Student: What is the target, and where does the binder sit on it?

Tutor: It is GTP cyclohydrolase III from Pyrobaculum islandicum. A 93-residue minibinder lies against a strand near the target's C-terminus and the neighbouring helices. All structures here are predicted, and each verdict on binding is computed from those models rather than measured.

Student: Here is the target sequence: MHGIAVIELKGYREWTESLGPRREHIIQQIQAKLHATLWKSFTTVGALPHHFRYDFFIALVNNISSAAVESAVAKIARHSPVPIDFCIGTGDTPYSAYLNCRGKEVEATSFSIVAHMDIVNSTKTTKLNGPLDVYSHIVRLIDTLLDVCKEYGCLVFYLGGDNTALFLPTPDVINEIVRNIDTRVRVGVGVAKKPYNAFVKATRGLDYLRSTNREGIKIVK

And here is the starting binder, our first baseline: REVIFETDDYMLTITPERDGDKVYVEIKVTSKDGDSETKSVSTSGSNKFTFTLKDSDGKEITVDVKFNVTKNSDGTFTAIFDFDGLKINITLN

Predicted starting complex, target first:
């Protein structure tokens, strides 16, 4: 069983609208601070978080105590302009755990499986076609990944540049995801009890593929 | 496309390629200290490779890889590899 925490900023839209038409620079700064706090607080307890929509955050919480998740959420709440609430879901997949988000107890004990993916030849393409063209390519890839991940029970998040992270139900699912995209990619997959350790192993696998000029998949257990 | 699997004890590389109505499967196992063994077959069915290697300390490492190749109704092939408690599916066009 996999575990997902979903964190909601209650009344966030109303708060942003209350700031007037010059608000955007304020919102962007607050969102950056919340994102930094999210990553610091959740990775400190071994979880793996990310934003989506910036009025919702998500974290993989397999093998993380309920108290540790509450403590990490409390640190985010200290910097939030609005009240925060959260729920924890459990499911056979990360996606079903997200859908089942209800109570506040972590019951997930499965090994965490995390992928770290990039695009082959992204640096070369950036030099030839410019960074906006590569950005357009990654946006289209993420759109495809969202559909494919929903089908296979995964969650996917954009990390910046040409990098994405995926929460997987099992390691072999990565082969189906890569088969269903047209983009040439490198993928490191990490397997560990705690989510952030799985991500570290995924990054080690990706870095191996980068340093050896290989593409494909490396699984680190 | 290759799949690489790494543990504290060894690295395993799986390289399947379509070979007509079969799949050519190459598997290389490398110990932590760089000793390696490679086995391959062209197959349309079930196979098992057993690798026995020693590291520089004389520790014996045994790796069993079971795999099965099936031709799908659409003409693609699915190869399923079973090793170290993992099951890895690779589909070949």
């Amino acid at each position: 069983m996999h575990g997902i925490a979903v964190i909601e900023l209650k009344g966030y839209r109303e708060w942003t609208e209350s700031l007037g038409p010059r608000r955007e620079h304020i919102i962007q700064q607050i969102q950056a601070k919340l994102h930094a706090t999210l990553w610091k607080s959740f990775t400190t307890v071994g979880a793996l978080p990310h934003h989506f929509r910036y009025d919702f955050f998500i974290a993989l919480v397999n093998n993380i105590s309920s108290a540790a998740v509450e403590s990490a959420v409390a640190k985010i709440a200290r910097h939030s302009p609005v009240p925060i609430d959260f729920c924890i879901g459990t499911g056979d997949t990360p996606y079903s755990a997200y859908l089942n988000c209800r109570g506040k107890e972590v019951e997930a004990t499965s090994f965490s499986i995390v992928a770290h993916m990039d695009i082959v030849n992204s640096t070369k393409t950036t030099k030839l076609n410019g960074p906006l063209d590569v950005y357009s390519h990654i946006v289209r890839l993420i759109d495809t990944l969202l559909d494919v991940c929903k089908e296979y029970g995964c969650l996917v998040f954009y990390l910046g540049g040409d990098n994405t992270a995926l929460f997987l139900p099992t390691p072999d699912v990565i082969n189906e995801i890569v088969r269903n995209i047209d983009t040439r990619v490198r993928v490191g997959v990490g397997v560990a009890k705690k989510p952030y350790n799985a991500f570290v192993k995924a990054t080690r696998g990706l870095d191996y593929l980068r340093s050896t000029n290989r593409e494909g998949i490396k699984i680190v257990k | 496309r290759e799949v690489i699997f790494e543990t504290d004890d060894y690295m395993l590389t799986i390289t399947p390629e379509r070979d007509g109505d079969k799949v050519y499967v190459e598997i290389k196992v490398t110990s932590k200290d760089g000793d390696s063994e490679t086995k391959s077959v062209s197959t349309s069915g079930s196979n098992k490779f057993t690798f026995t290697l020693k590291d520089s300390d004389g520790k014996e490492i045994t790796v069993d890889v079971k795999f099965n190749v099936t031709k799908n109704s659409d003409g693609t092939f699915t190869a399923i590899f079973d090793f170290d408690g993992l099951k890895i599916n690779i589909t070949l066009n």

What does the substitution I90F do in the binder's strand 8?

Tutor: Ile90 only grazes the target's Asn175. With phenylalanine, predicted binding is improved, and this mutant becomes the baseline. The ring touches Asn175 just as lightly, so the contacts do not explain the gain.

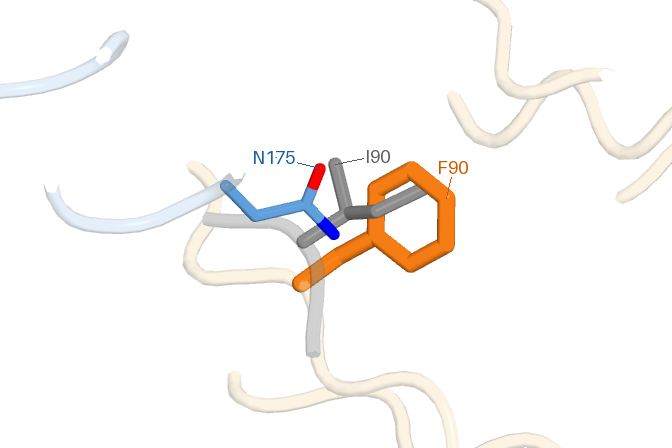
I90F beside target Asn175, with the old side chain in gray, the new one in orange and the target in blue. Dashes in these pictures mark polar contacts in a single prediction; the description keeps to bonds found in a majority of the models.

Student: What about N89K, next door?

Tutor: Binder Asn89 hydrogen-bonds through its backbone to target Asn175. Predicted affinity increases, so Lys89 joins Phe90 in the baseline. The backbone bond persists. The positive charge may suit the target's nearby acidic Asp172 and Glu176, although no salt bridge appears in this model.

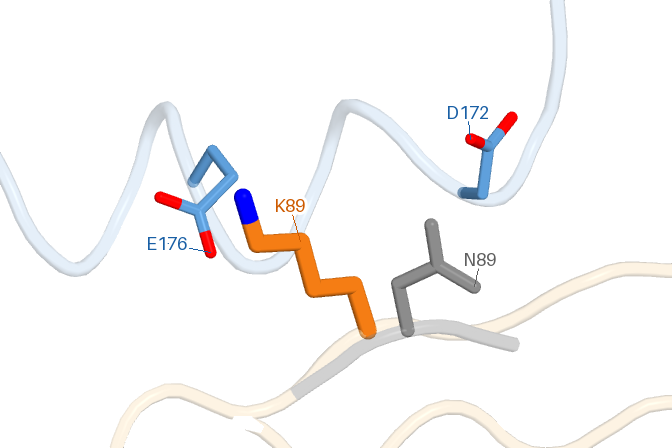
N89K with target Asp172 and Glu176.

Student: Suppose R1K, V3I and I4M come together.

Tutor: Loop residue Arg1 brushes target Val178 and Gly216. In strand 1, Val3 rests on target Ile217 and Ile219, while Ile4 pairs its backbone with both and lies against target Arg214 and Lys218. Computed binding probably goes down, and the baseline stays.

Lys1 and Ile3 now reach target Asn175, and Met4 adds target Tyr208 and Leu209. However, Glu2 loses its salt bridge to target Arg214, and Thr91 its hydrogen bond to target Glu176. Those losses may outweigh the gains.

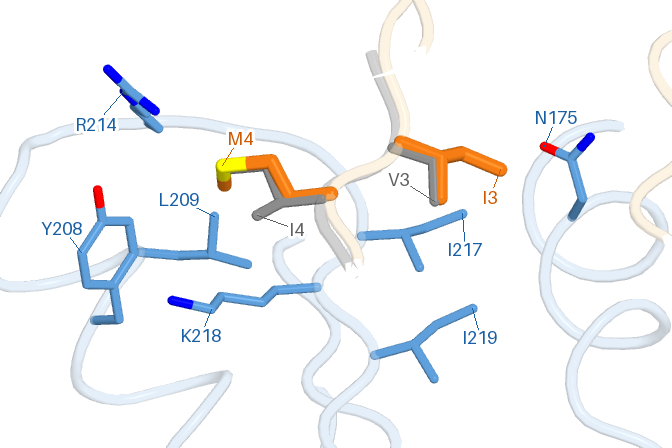
I4M and V3I with target Asn175, Tyr208, Leu209, Arg214 and Ile217 to Ile219.

Student: How does T91S fare?

Tutor: Thr91, in strand 8, makes that bond to Glu176 and leans on target Arg179. Serine is predicted to be tolerated, but is not carried forward. Both contacts survive, suggesting that threonine's methyl group contributes little.

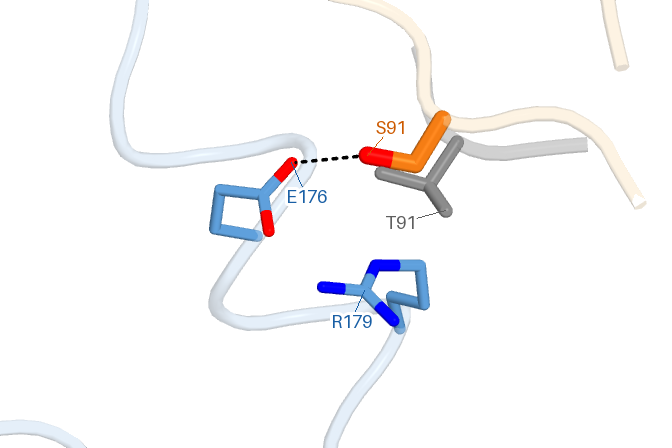
T91S with target Glu176 and Arg179.

Student: And I88R, on the same strand?

Tutor: Ile88 nestles against target Pro171 and Ile219. Predicted binding is greatly reduced, so isoleucine stays. The mutant cannot be placed reliably on the target, leaving no new contacts to read. A likely cause is the cost of taking a charged group out of water and pressing it against a nonpolar patch.

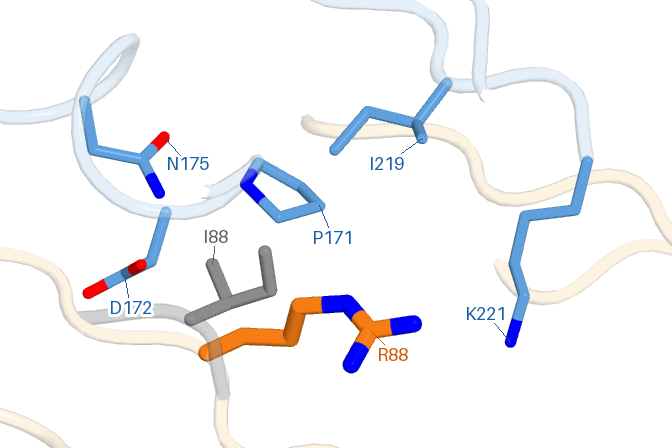
I88R with target Pro171, Asp172, Asn175, Ile219 and Lys221.

Student: What happens with E6Y, L86W and I88L?

Tutor: Glu6, in strand 1, forms a salt bridge with target Lys218 and backbone bonds with target Ile219 and Lys221. Leu86 skims target Pro171, which Ile88 also contacts. Predicted affinity decreases sharply, and none is kept.

Tyr6 loses the salt bridge and the backbone bond to Lys221, and binder Asp84 loses its own bond to that lysine. Trp86 presses on target Pro171, Val191 and Lys221, while Leu88 shifts to target Asp172. The strand pairing may be fraying at this end, though no single substitution can be blamed.

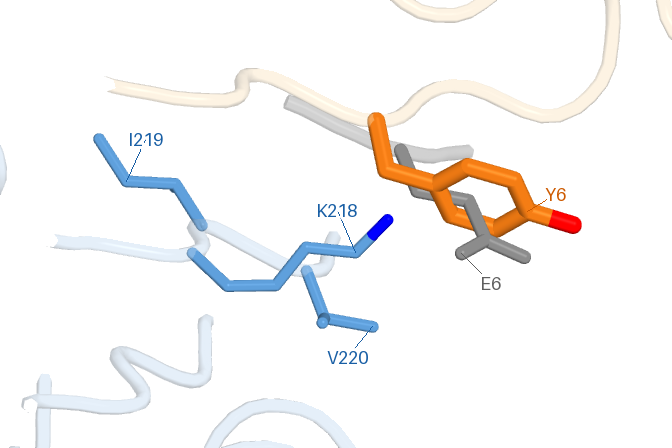
E6Y with target Lys218, Ile219 and Val220.

Student: What about V3I with K87S and T91A?

Tutor: Val3 sits on the target's Ile217 and Ile219, Lys87 in strand 8 grazes target Asp172, and Thr91 meets target Glu176 and Arg179. Predicted binding is essentially unchanged, and the baseline stands.

Ile3 trades Ile219 for target Asn175. Ala91 keeps Arg179 but has no hydroxyl for Glu176. That bond may be dispensable, or offset by new contacts such as a salt bridge from Glu6 to target Arg204.

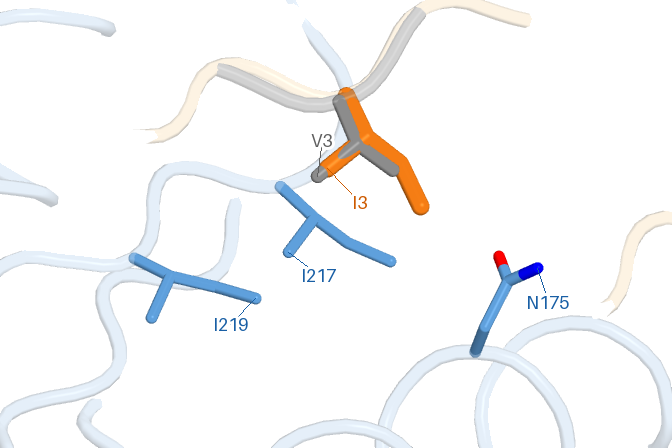
V3I with target Asn175, Ile217 and Ile219.

Student: And I4M by itself?

Tutor: Ile4 lies along target Arg214 and Lys218. Computed binding holds about level, so Ile4 remains. Methionine preserves the backbone pairing and exchanges Arg214 for target Tyr208, so either nonpolar side chain seems to serve. This hints that the probable drop with R1K, V3I and I4M does not come from methionine alone.

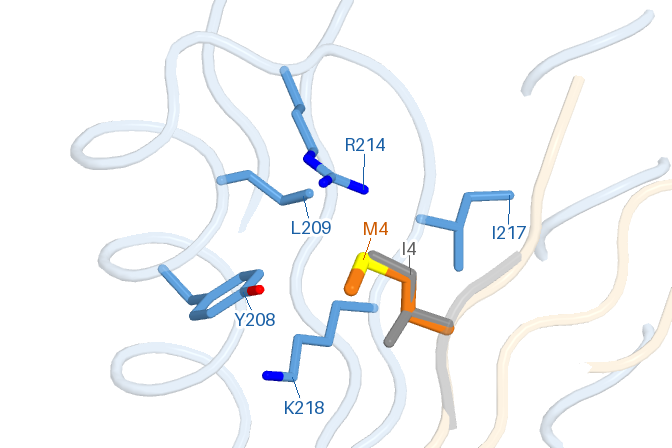
I4M with target Tyr208, Leu209, Arg214, Ile217 and Lys218.

Student: How about V3W, M11L and L86F?

Tutor: Val3 contacts the two target isoleucines. Met11, in strand 2, lightly touches target Tyr208 and Lys218, as Leu86 does target Pro171. The combination is predicted to be severely damaging and is set aside. No dependable binding arrangement emerges. Tryptophan may be too bulky beside the paired strands, but its effect is not isolated.

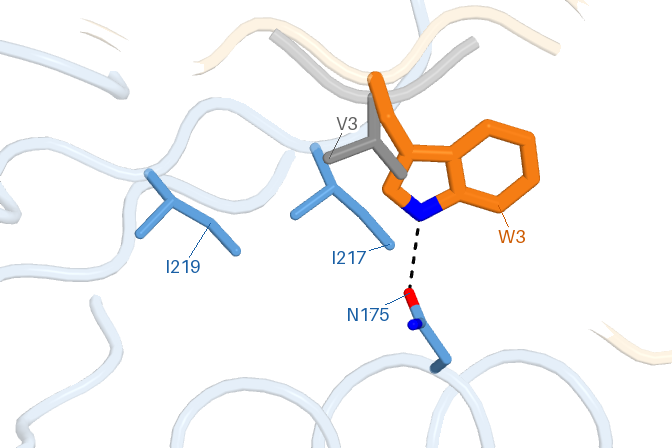
V3W with target Asn175, Ile217 and Ile219.

Student: What do I4S, F5W and K87R give?

Tutor: Ile4 covers target Arg214 and Lys218, its neighbour Phe5 rests on target Ile219 and Lys221, and Lys87 just reaches target Asp172. Computed binding goes down steeply, leaving the baseline as it is. The binder's position becomes uncertain. Serine offers little nonpolar surface and tryptophan needs extra room, so either could unsettle strand 1.

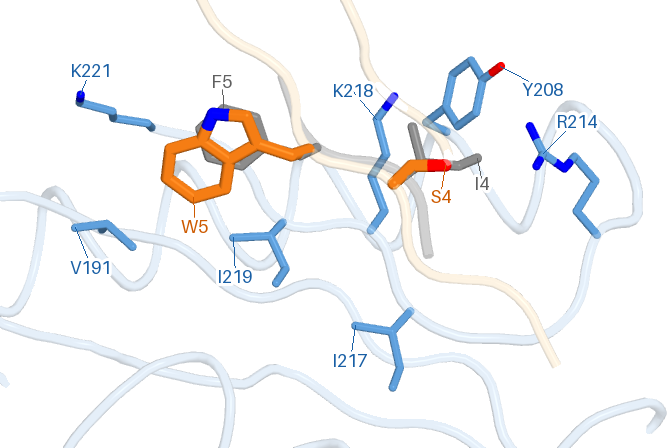
I4S and F5W with target Val191, Tyr208, Arg214, Ile217 to Ile219 and Lys221.

Student: And T7N, K87T and I88L together?

Tutor: Loop residue Thr7 brushes target Lys221, Lys87 brushes target Asp172, and Ile88 sits on target Pro171 and Ile219. This mutant is predicted to be advantageous, and all three substitutions enter the baseline.

Leu88 keeps both partners and adds Asp172, while Asn7 and Thr87 remain peripheral. Leucine's shape may fit the patch better here. Still, it also appears in the poorly ranked mutant with E6Y and L86W, and the credit belongs to the trio.

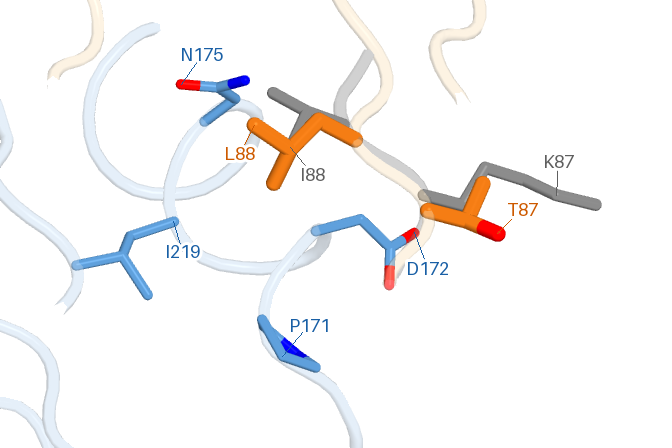
I88L and K87T with target Pro171, Asp172, Asn175 and Ile219.

Student: From there, what of D84W, F90Y and T91W?

Tutor: Loop residue Asp84 holds target Lys221 by a backbone bond and a salt bridge. Phe90 now rests against target Asn175, and Thr91 still bonds to target Glu176. Predicted affinity decreases greatly, so these are dropped.

Trp84 keeps the backbone bond without the salt bridge, Tyr90 only skims Asn175, and Trp91 loses Glu176. Binder Val3 and Leu88 also come off target Ile219, suggesting that the added bulk disturbs the central packing.

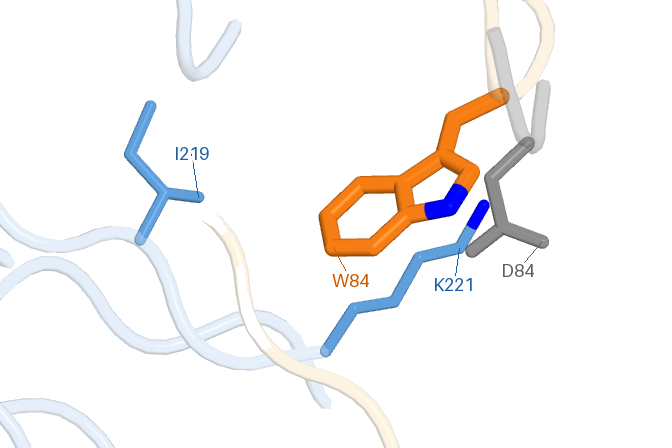
D84W with target Ile219 and Lys221.

Student: What follows from N7D, T87D and T91F?

Tutor: Asn7 and Thr87 lightly touch target Lys221 and Asp172, respectively, and Thr91 meets target Glu176 and Arg179. Predicted binding is reduced, and the baseline holds.

Asp7 settles against Lys221, Phe91 covers both its partners without a hydrogen bond, and binder Lys89 gains a salt bridge to Glu176. Yet Val3 leaves target Ile219. That loss, or repulsion between binder Asp87 and target Asp172, could contribute.

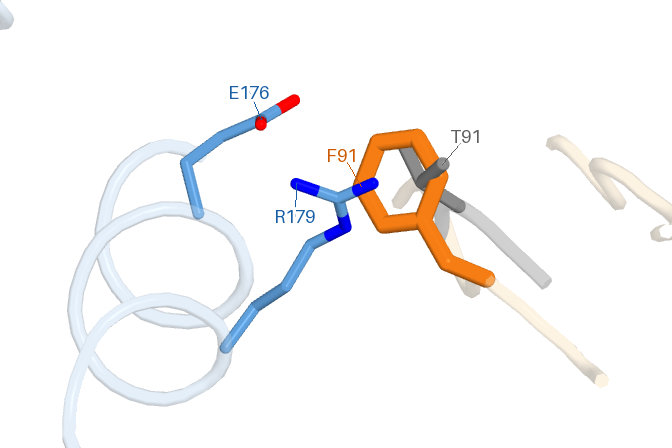
T91F with target Glu176 and Arg179.

Student: What does S31N do?

Tutor: Ser31, in strand 3, has no consistent contact with the target. Predicted affinity stays about the same, and serine is retained. Asparagine makes no lasting contact either, as one might expect away from the interface.

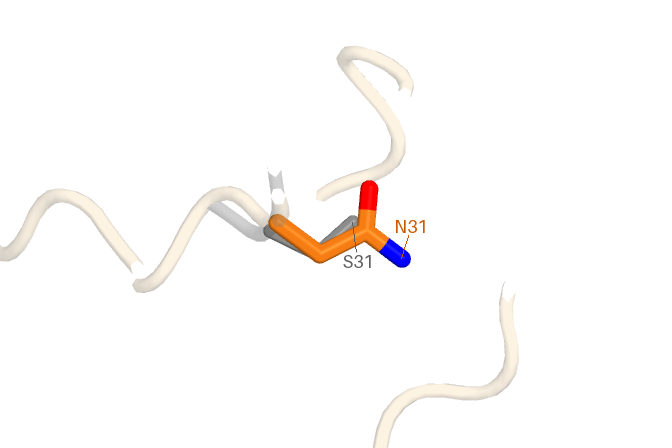
S31N, with no target residue close enough to be drawn.

Student: How do I4E, D8F and T91Q fare?

Tutor: Ile4 pairs with the target strand, loop residue Asp8 grazes target Lys221, and Thr91 contacts target Glu176 and Arg179. Predicted binding is heavily reduced, and none carries forward. The model offers no trustworthy placement. As with I4S, a polar side chain at position 4 may remove useful packing, but both mutants carry other substitutions.

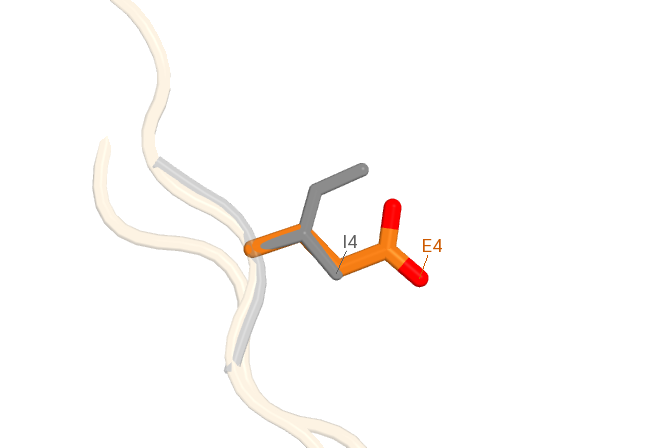
I4E, with the old binder laid onto the new pose and no target residue close enough to be drawn.

Student: And M11L alone?

Tutor: In this baseline, Met11 lies against target Tyr208. Leucine is predicted to be tolerated, though it is not adopted. It gives up Tyr208 and only brushes target Lys218, while binder Asn7 and Asp84 gain packing on target Lys221. The tyrosine contact seems replaceable, which points toward V3W or L86F in the earlier mutant containing M11L.

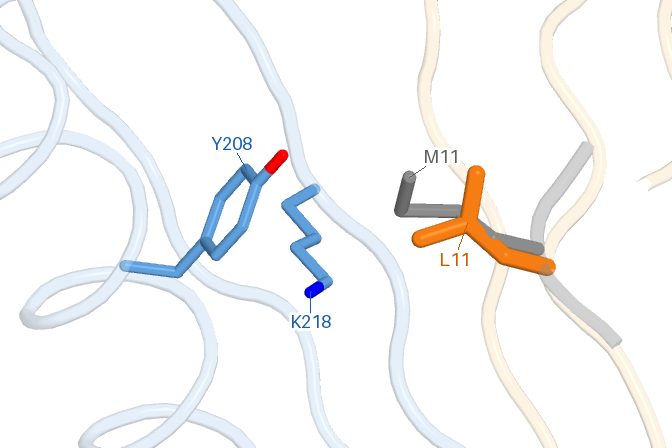
M11L with target Tyr208 and Lys218.

Student: Which design ranks best overall?

Tutor: The one carrying T7N, K87T, I88L, N89K and I90F. Its predicted binding is greatly improved over the start, and its interface is modelled with confidence.

Its sequence is: REVIFENDDYMLTITPERDGDKVYVEIKVTSKDGDSETKSVSTSGSNKFTFTLKDSDGKEITVDVKFNVTKNSDGTFTAIFDFDGLTLKFTLN

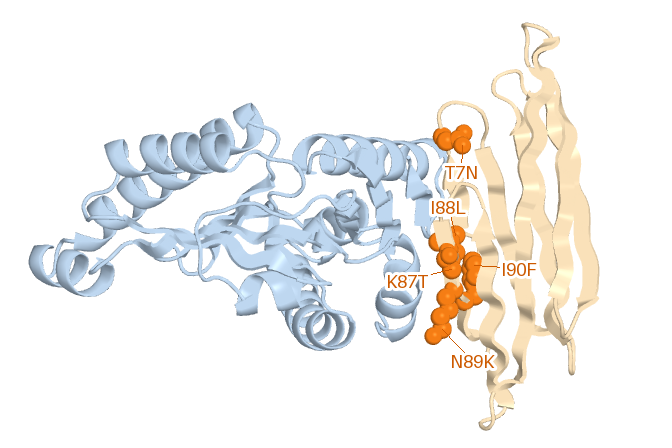
The whole final complex, with the target in pale blue, the binder in pale orange and side chains that differ from the start as orange spheres.

Student: So what does this target want from a binder?

Tutor: The predictions favor a strand whose backbone, at binder positions 4 and 6, pairs with target Ile217, Ile219 and Lys221. Along it they favor nonpolar side chains: valine or isoleucine at 3, isoleucine or methionine at 4, and the existing phenylalanine at 5. Around them, the best design's acidic Glu2, Glu6 and Asp84 meet target Arg214, Lys218 and Lys221, respectively.

On strand 8, they favor an aliphatic residue at 88 against target Pro171 and Ile219, lysine at 89 near the target's acidic residues, and phenylalanine at 90. Small residues suit 91, whereas binder positions 11 and 31 accept the conservative changes tried.

The clearest thing to avoid is arginine at 88. With less certainty, because the substitutions come in groups, the predictions also disfavor polar residues at 4, tryptophan at 5, and aromatic rings at 3, 6, 84, 86 or 91. Extra contacts do not seem to help when they cost the strand pairing or the packing around target Ile219.